Researcher: How does a small helical protein grip a surface where a few nonpolar side chains sit among many charged ones, with water competing for every polar group? That is the problem at this site on a DUF4286 domain-containing protein from an Acidobacteriota bacterium.

The target sequence is: MLVYEVTVCLQYADEEAFRGFMTEAHIPDIVATGCFDQVSFQRLGEKHFRTQYQALHQEDLDRYLTQHAPQFREDFLKHFPGETEVERQVWTIEQSWS

The starting minibinder, 86 residues long, is: SEEIEYLISKEAAIYFLQLSEDEAEDFLAEVAEELAENATKEQVREFIRTWGRTIKSIKDDKDAYEFFLDEFVDLVLFLQKVFGLN

Co-folded model of the target and the binder:
Amino acid sequence: MLVYEVTVCLQYADEEAFRGFMTEAHIPDIVATGCFDQVSFQRLGEKHFRTQYQALHQEDLDRYLTQHAPQFREDFLKHFPGETEVERQVWTIEQSWS
Amino acid sequence: SEEIEYLISKEAAIYFLQLSEDEAEDFLAEVAEELAENATKEQVREFIRTWGRTIKSIKDDKDAYEFFLDEFVDLVLFLQKVFGLN
């Protein structure tokens, strides 16, 4: 299991507009690709957000990154041109408890 | 350089927004070449911030905004790849 983590810091972007875009359009459309089995959208503080996308297998993440991610990245830039800083990283889940 | 400082400036973004479509495409090709060859990573970040904000100021002119934003985003994606920016 892997977590694809995208961290967004808002520079000039309106926080309410960003939250609305992320929750109403961007994240739901990414979920609809079927590449991820669990997704969470989190806030650290003002203007600092994170989305964690859990993929069951590397092949699911690879499919997302090659077939879907370019269009979602372009769409994001068109909504918030120069208004955000984004960081991406991938985590391997070593173990989970529930 | 003095040329890079002009190209990343608000003044250069305003000049870009006044061009015809063909002129704008030609200008961005020159901007792309100059920034890719001679800019620092921080100058590219400043370019993205300054031009993005300036282009968004014309968002109410829907047809012009769509054209200039699309051209700018294509350049941003290119520069982010060249400089290893996310």
């Amino acid at each position: 299991m892997l977590v694809y983590e995208v961290t967004v810091c808002l520079q000039y972007a309106d926080e309410e507009a960003f939250r609305g875009f992320m929750t109403e359009a961007h994240i739901p459309d990414i979920v609809a690709t079927g590449c991820f089995d669990q997704v969470s959208f989190q806030r650290l503080g003002e203007k600092h957000f994170r989305t964690q996308y859990q993929a069951l297998h590397q092949e699911d993440l690879d499919r997302y990154l090659t077939q879907h991610a370019p269009q979602f990245r372009e769409d994001f830039l068109k909504h918030f041109p120069g208004e955000t800083e984004v960081e991406r990283q991938v985590w391997t889940i070593e173990q989970s408890w529930s | 350089s003095e040329e890079i400082e002009y190209l990343i400036s608000k003044e250069a973004a305003i000049y870009f927004l006044q061009l015809s479509e063909d002129e704008a495409e030609d200008f961005l090709a020159e901007v792309a070449e100059e920034l890719a060859e001679n800019a620092t990573k921080e100058q590219v970040r400043e370019f993205i911030r300054t031009w993005g904000r300036t282009i968004k100021s014309i968002k109410d002119d829907k047809d012009a905004y769509e054209f200039f934003l699309d051209e700018f985003v294509d350049l941003v994606l290119f520069l982010q790849k060249v400089f290893g920016l996310n």

Modeller: Every structure and outcome here is a computed prediction, untested by experiment. On binder helix 4, Arg49 forms a salt bridge with target Glu85, and Arg53 rests against target Tyr12. Binder Lys56 lies along target Pro81 and Glu83, pairing with that glutamate and hydrogen-bonding to the His79 backbone. On helix 5, Leu69, Val73, Val76 and Leu77 together cover the target's Glu74, Leu77, Lys78 and Pro81. Binder Asp70 pairs with target Lys78, while binder Asp74 sits near the like-charged target Glu74. Each candidate is compared with the reference, the best design so far.

Researcher: Tell me whether the Arg53→Asp/Asp70→Ala candidate gains or loses affinity.

Modeller: It loses a great deal of predicted affinity. No reliable bound arrangement emerges, so its contacts are unknown. Aspartate replaces the long side chain that meets target Tyr12, and alanine cannot form the salt bridge to target Lys78. Either substitution could be responsible.

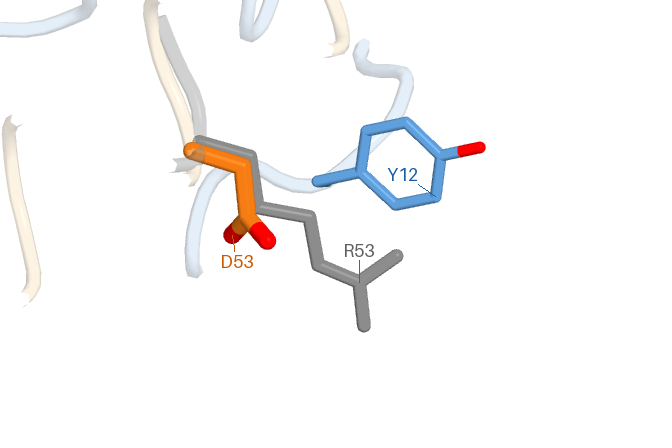
Binder Arg53→Asp beside target Tyr12, with the old side chain gray, the new one orange and target residues blue. The close-ups each come from a single predicted structure, whose polar contacts are dashed; some don't hold up in repeat predictions, and the text doesn't count them.

Researcher: Arg49→Gln/Lys56→Ser: keep or toss, binding-wise?

Modeller: Toss; predicted binding worsens. Gln49 hydrogen-bonds to target Glu85 in place of the salt bridge. Ser56 only grazes target Pro81 and Glu83, without lysine's charge pair or its bond to the His79 backbone. Both positions give up reach and positive charge, and their effects cannot be separated.

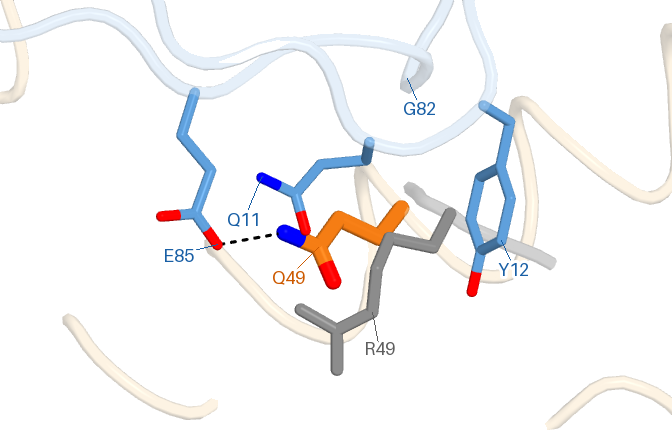
Binder Arg49→Gln with target Gln11, Tyr12, Gly82 and Glu85.

Researcher: Any binding penalty from Gly52→Lys?

Modeller: Yes, a large predicted penalty. Gly52, on helix 4, just brushes target Pro81, and the lysine candidate cannot be placed on the target with confidence. Having no side chain, glycine probably lets the helix approach a target loop that leaves no room for lysine.

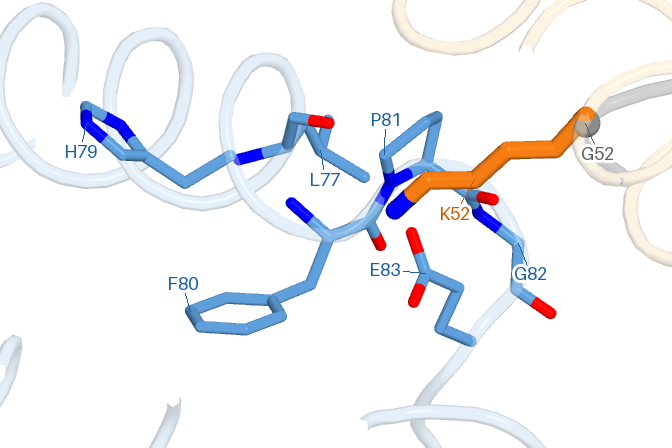
Binder Gly52→Lys, overlaid on the reference pose, near target Leu77 and His79 through Glu83.

Researcher: Does Arg49→Phe/Asn86→Met reduce binding to the target?

Modeller: Yes, it reduces modelled binding. Phe49 lies against target Gln11, Gly82 and Thr84, and binder Arg45 takes over the salt bridge to target Glu85. At the binder's tail, Met86 settles against target Arg73 and Arg88, whereas asparagine only skims the surface. With so much contact gained, the decline has no clear explanation.

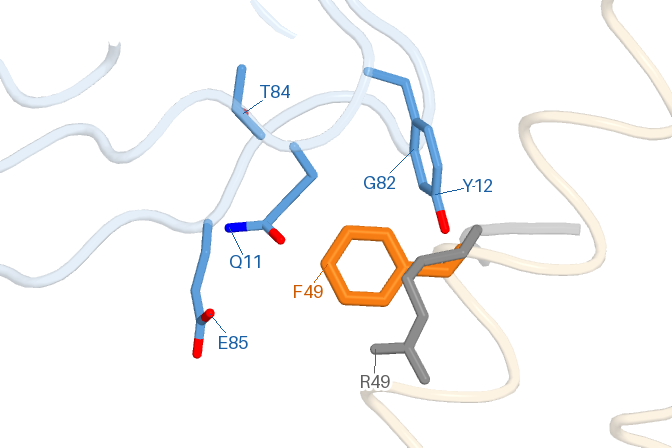
Binder Arg49→Phe among target Gln11, Tyr12, Gly82, Thr84 and Glu85.

Researcher: What outcome for binding would you anticipate from Arg53→Met/Leu77→Phe?

Modeller: A predicted decline. Met53 still meets target Tyr12, but binder Phe77 contacts target Pro70 instead of Glu74 and Leu77. The rigid ring may fit this stretch of target helix less well than leucine, though the pair does not isolate that effect.

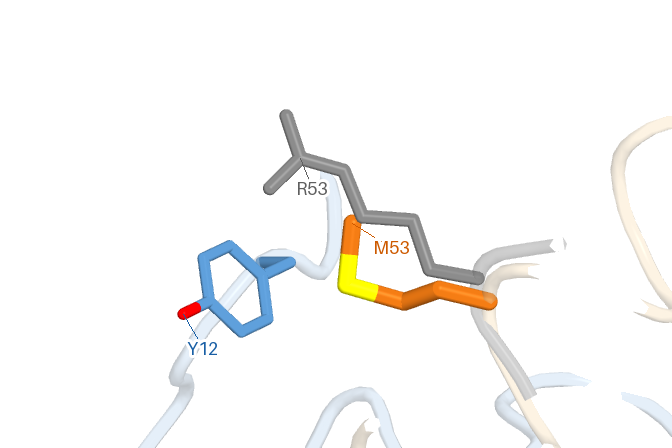
Binder Arg53→Met next to target Tyr12.

Researcher: If we introduce Gln80→Glu, should we expect the binder to improve?

Modeller: Yes, improvement is expected, and this candidate becomes the reference. Gln80, on helix 5, makes only glancing contact with target Leu77. Glutamate is nearly the same size but negatively charged, and it forms a salt bridge with target Arg73, the likely source of the gain.

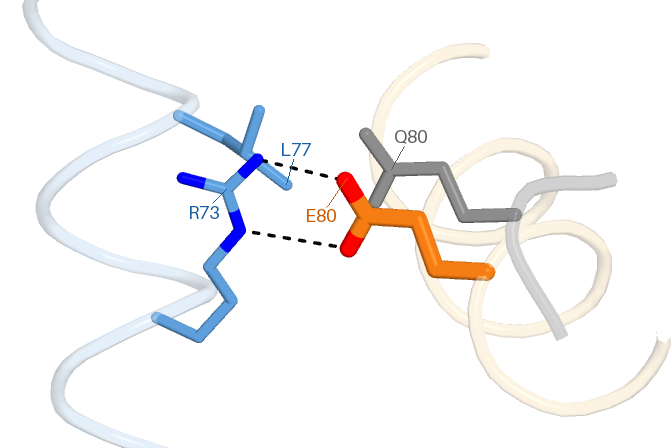
Binder Gln80→Glu with target Arg73 and Leu77.

Researcher: Does the Glu80→Ile candidate gain or lose affinity?

Modeller: It loses predicted affinity, so Glu80 stays. The salt bridge to target Arg73 disappears, and isoleucine finds no lasting contact to replace it. Although target Leu77 is nearby, this position seems better served by a complementary charge than by a branched hydrocarbon.

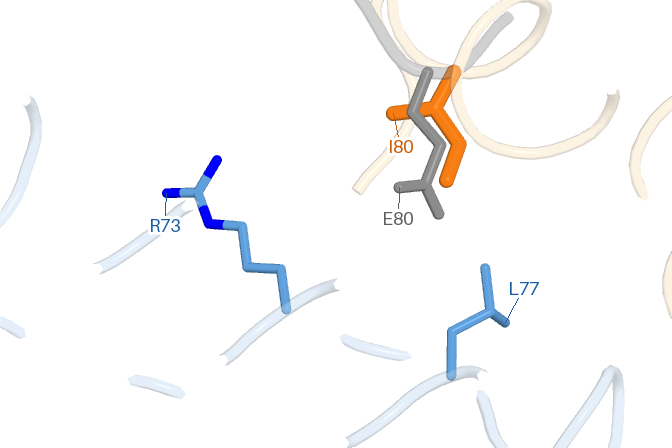
Binder Glu80→Ile with target Arg73 and Leu77.

Researcher: Thr50→Ile: keep or toss?

Modeller: Either; computed binding is about the same, and the reference retains threonine. Neither residue at this helix 4 position engages the target consistently, which may be why exchanging a hydroxyl for more hydrocarbon matters so little.

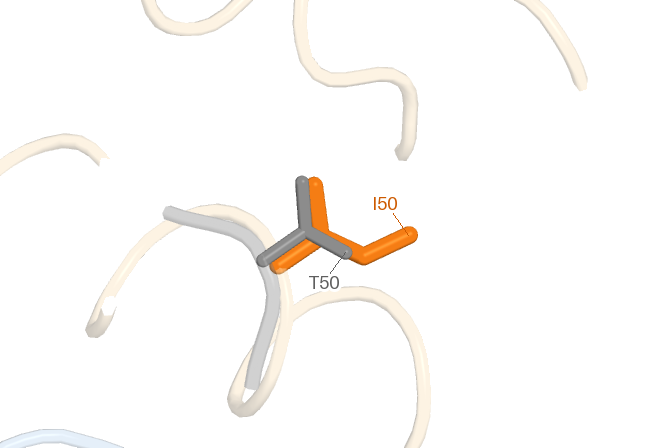
Binder Thr50→Ile, with no target residue close enough to draw.

Researcher: Is there a binding penalty from Phe72→Gln?

Modeller: Yes, a heavy one is predicted. Phe72, on helix 5, lightly touches target Pro81, while glutamine has no stable target contact. Binder Lys56 also loses its bond to target His79, and binder Val73 leaves target Lys78. A new backbone hydrogen bond from binder Leu85 to target Arg88 does not compensate. The ring may help seat the surrounding interface.

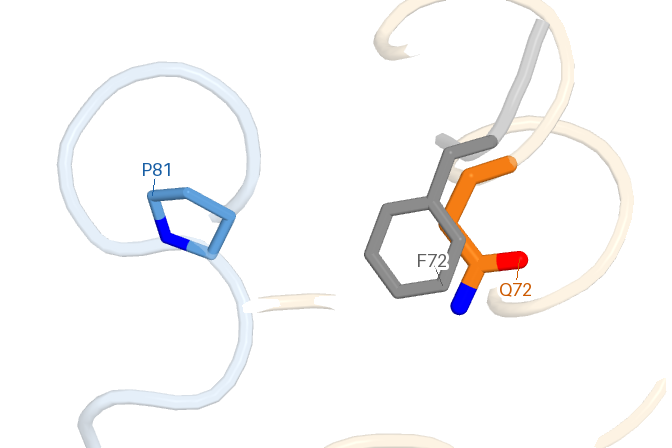
Binder Phe72→Gln near target Pro81.

Researcher: Does Arg49→Gly/Glu80→Asp reduce binding?

Modeller: Yes, predicted binding falls. In the reference, Arg49 has a backbone hydrogen bond with target Tyr12 as well as its salt bridge to Glu85; glycine merely grazes target Gly82. Asp80 keeps the negative charge but loses target Arg73, plausibly because it is one carbon shorter. Glycine can also loosen a helix, so the blame remains unassigned.

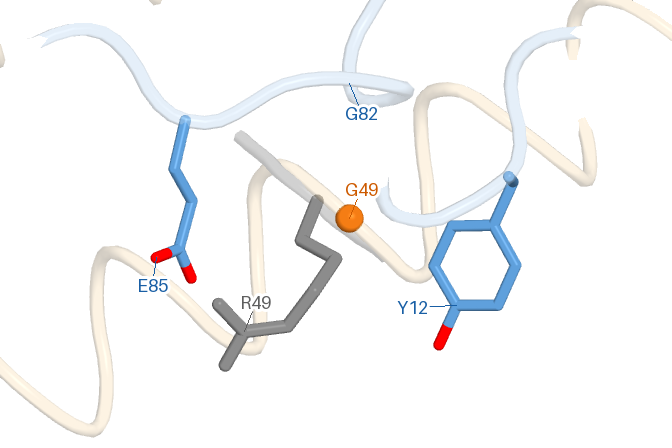
Binder Arg49→Gly with target Tyr12, Gly82 and Glu85.

Researcher: What would you anticipate for binding with Lys56→Tyr?

Modeller: A steep predicted decline. Tyrosine only skims target Pro81 and Glu83, and both the Glu83 salt bridge and the His79 hydrogen bond vanish. Lysine appears to suit this spot because its flexible carbon chain lies along the loop while its charged tip reaches oxygen atoms. A neutral ring reproduces neither role here.

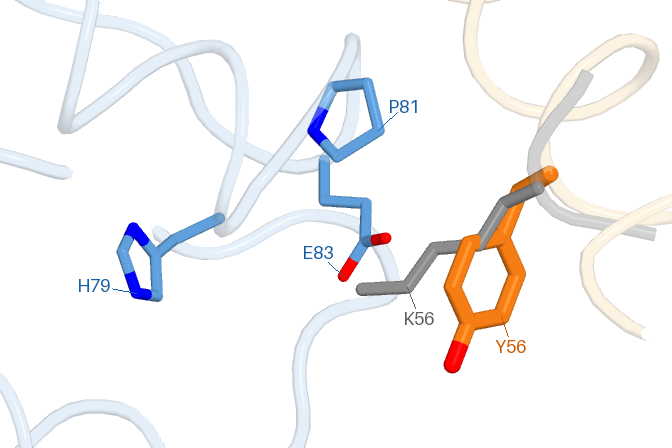
Binder Lys56→Tyr with target His79, Pro81 and Glu83.

Researcher: Should we expect the binder to improve with Arg53→Ile?

Modeller: Yes, improvement is expected, and Ile53 joins Glu80 in the reference. Both arginine and isoleucine rest against target Tyr12, so the contacts alone do not explain the gain. Perhaps a compact nonpolar side chain covers the ring with less loss of flexibility and no charge to keep hydrated.

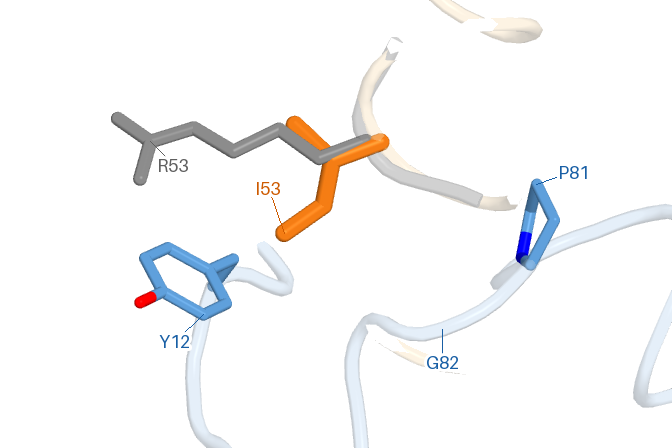
Binder Arg53→Ile with target Tyr12, Pro81 and Gly82.

Researcher: Tell me whether Lys81→Asp gains or loses affinity.

Modeller: It loses computed affinity. Binder Lys81, on helix 5, has no persistent target contact, whereas aspartate forms a salt bridge with target Arg73, which binder Asn86 now also touches. These additions do not account for the loss. One possibility is that another acid directly beside binder Glu80 brings repulsion or competition for the same arginine.

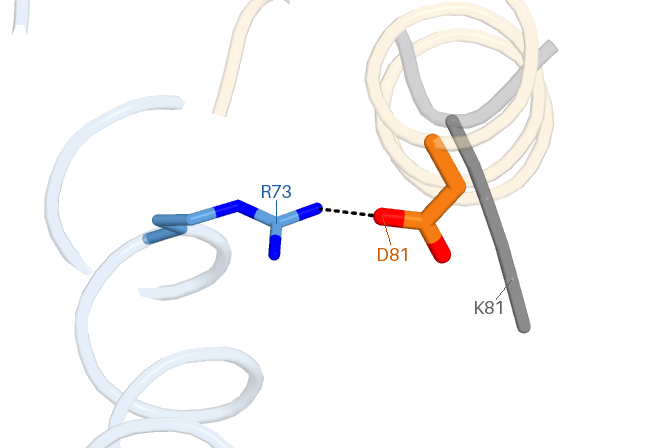
Binder Lys81→Asp near target Arg73.

Researcher: Arg45→Lys/Phe72→Tyr: keep or toss, binding-wise?

Modeller: Keep; predicted binding improves, and both substitutions enter the reference. Tyr72 sits against target Pro81, which phenylalanine only brushes. On helix 4, Lys45 just reaches target Glu85, where Arg45 has no steady contact, and binder Arg49 loses its salt bridge to that glutamate. Aromatic rings often pair well with proline, but neither substitution can be credited alone.

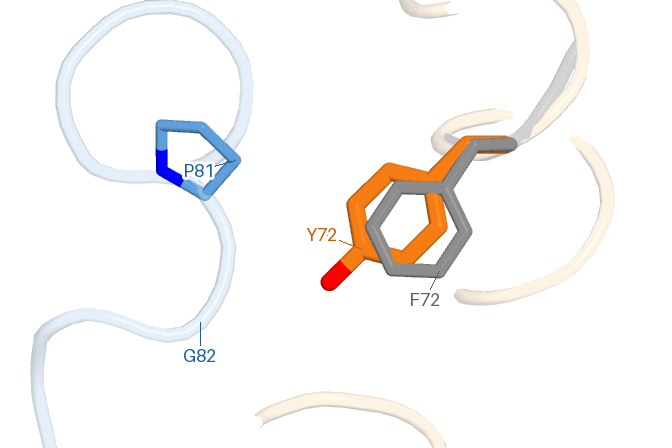
Binder Phe72→Tyr beside target Pro81 and Gly82.

Researcher: Any binding penalty from Gly52→Thr?

Modeller: Yes, a severe one in the prediction. Threonine presses against target Pro81 and Gly82, which glycine hardly touches. Meanwhile binder Lys56 loses its bond to target His79, Tyr72 leaves target Pro81, and Leu85 loses its bond to target Arg88, although binder Asn86 gains contacts with target Val86 and Arg88. As with lysine here, added bulk probably prevents close seating.

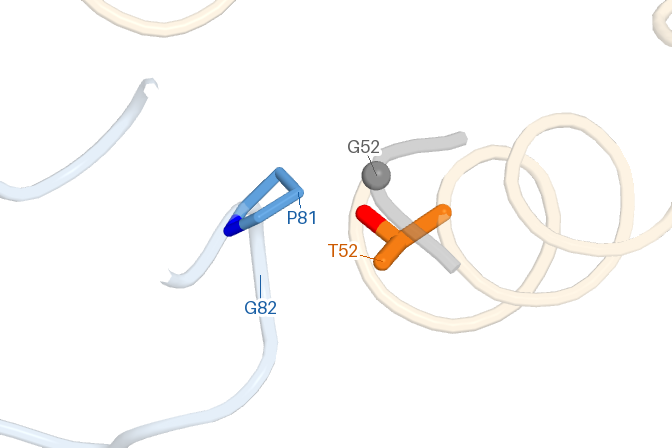
Binder Gly52→Thr beside target Pro81 and Gly82.

Researcher: Does Ile53→Arg reduce binding to the target?

Modeller: Yes, it reduces modelled binding. Arginine still lies against target Tyr12, but binder Lys56 loses its hydrogen bond to target His79. The preference for isoleucine thus holds with Lys45 and Tyr72 present, and position 53 may influence how the next helical turn meets the target.

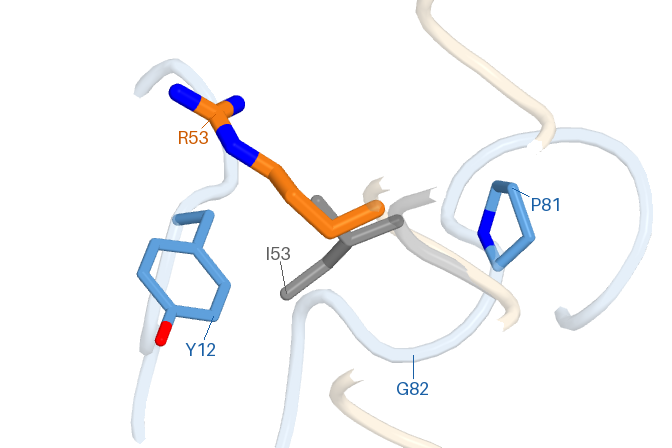
Binder Ile53→Arg with target Tyr12, Pro81 and Gly82.

Researcher: What outcome would you anticipate from Tyr72→Leu?

Modeller: A sharp decline in predicted binding. Leucine fails to maintain contact with target Pro81, and binder Leu85 loses its backbone bond to target Arg88, though binder Val73 gains contact with target Lys78. Since nonpolar leucine and polar glutamine both fare badly, the size and flat shape of an aromatic ring seem to matter.

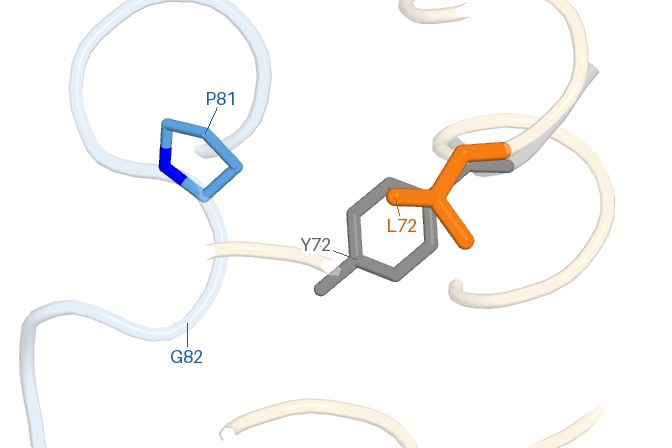
Binder Tyr72→Leu near target Pro81 and Gly82.

Researcher: Which design comes out best overall?

Modeller: The one carrying Arg45→Lys/Arg53→Ile/Phe72→Tyr/Gln80→Glu. It is predicted to bind far better than the start, with a confidently modelled interface.

Its sequence is: SEEIEYLISKEAAIYFLQLSEDEAEDFLAEVAEELAENATKEQVKEFIRTWGITIKSIKDDKDAYEFFLDEYVDLVLFLEKVFGLN

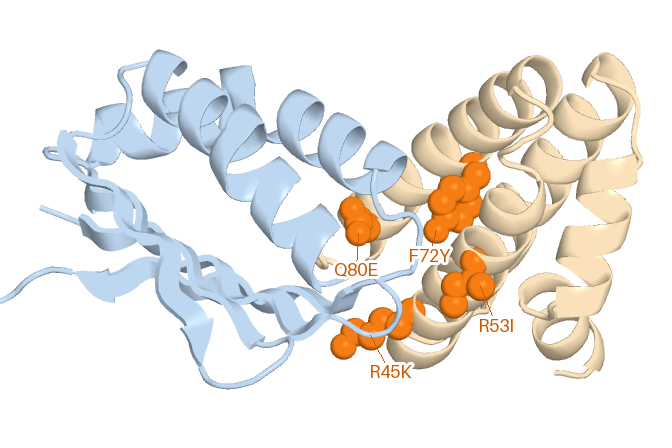
The whole final complex, with the target pale blue, the binder pale orange and side chains that differ from the start as orange spheres.

Researcher: What does this target want from a binder?

Modeller: The predictions favor a close fit around the target's Pro81 loop: glycine at binder position 52 to leave room, lysine at 56 to reach target His79 and Glu83, and an aromatic ring at 72, tyrosine in the best design. They also favor isoleucine over arginine at 53, against target Tyr12, and glutamate at 80, opposite target Arg73.

The best design keeps nonpolar Leu69, Val73, Val76 and Leu77 over the target's helix and adjoining loop, Asp70 paired with target Lys78, and Arg49 against target Tyr12, though no candidate isolates their contributions. The backbone of binder Leu85 adds a hydrogen bond to target Arg88, and position 50 tolerates either threonine or isoleucine.

In the binder, the predictions argue against added bulk at 52, replacing Lys56, removing the ring at 72, isoleucine at 80 and aspartate at 81. They favor preserving the fit around the loop over simply adding contacts, since an extra salt bridge or more packing can accompany weaker predicted binding.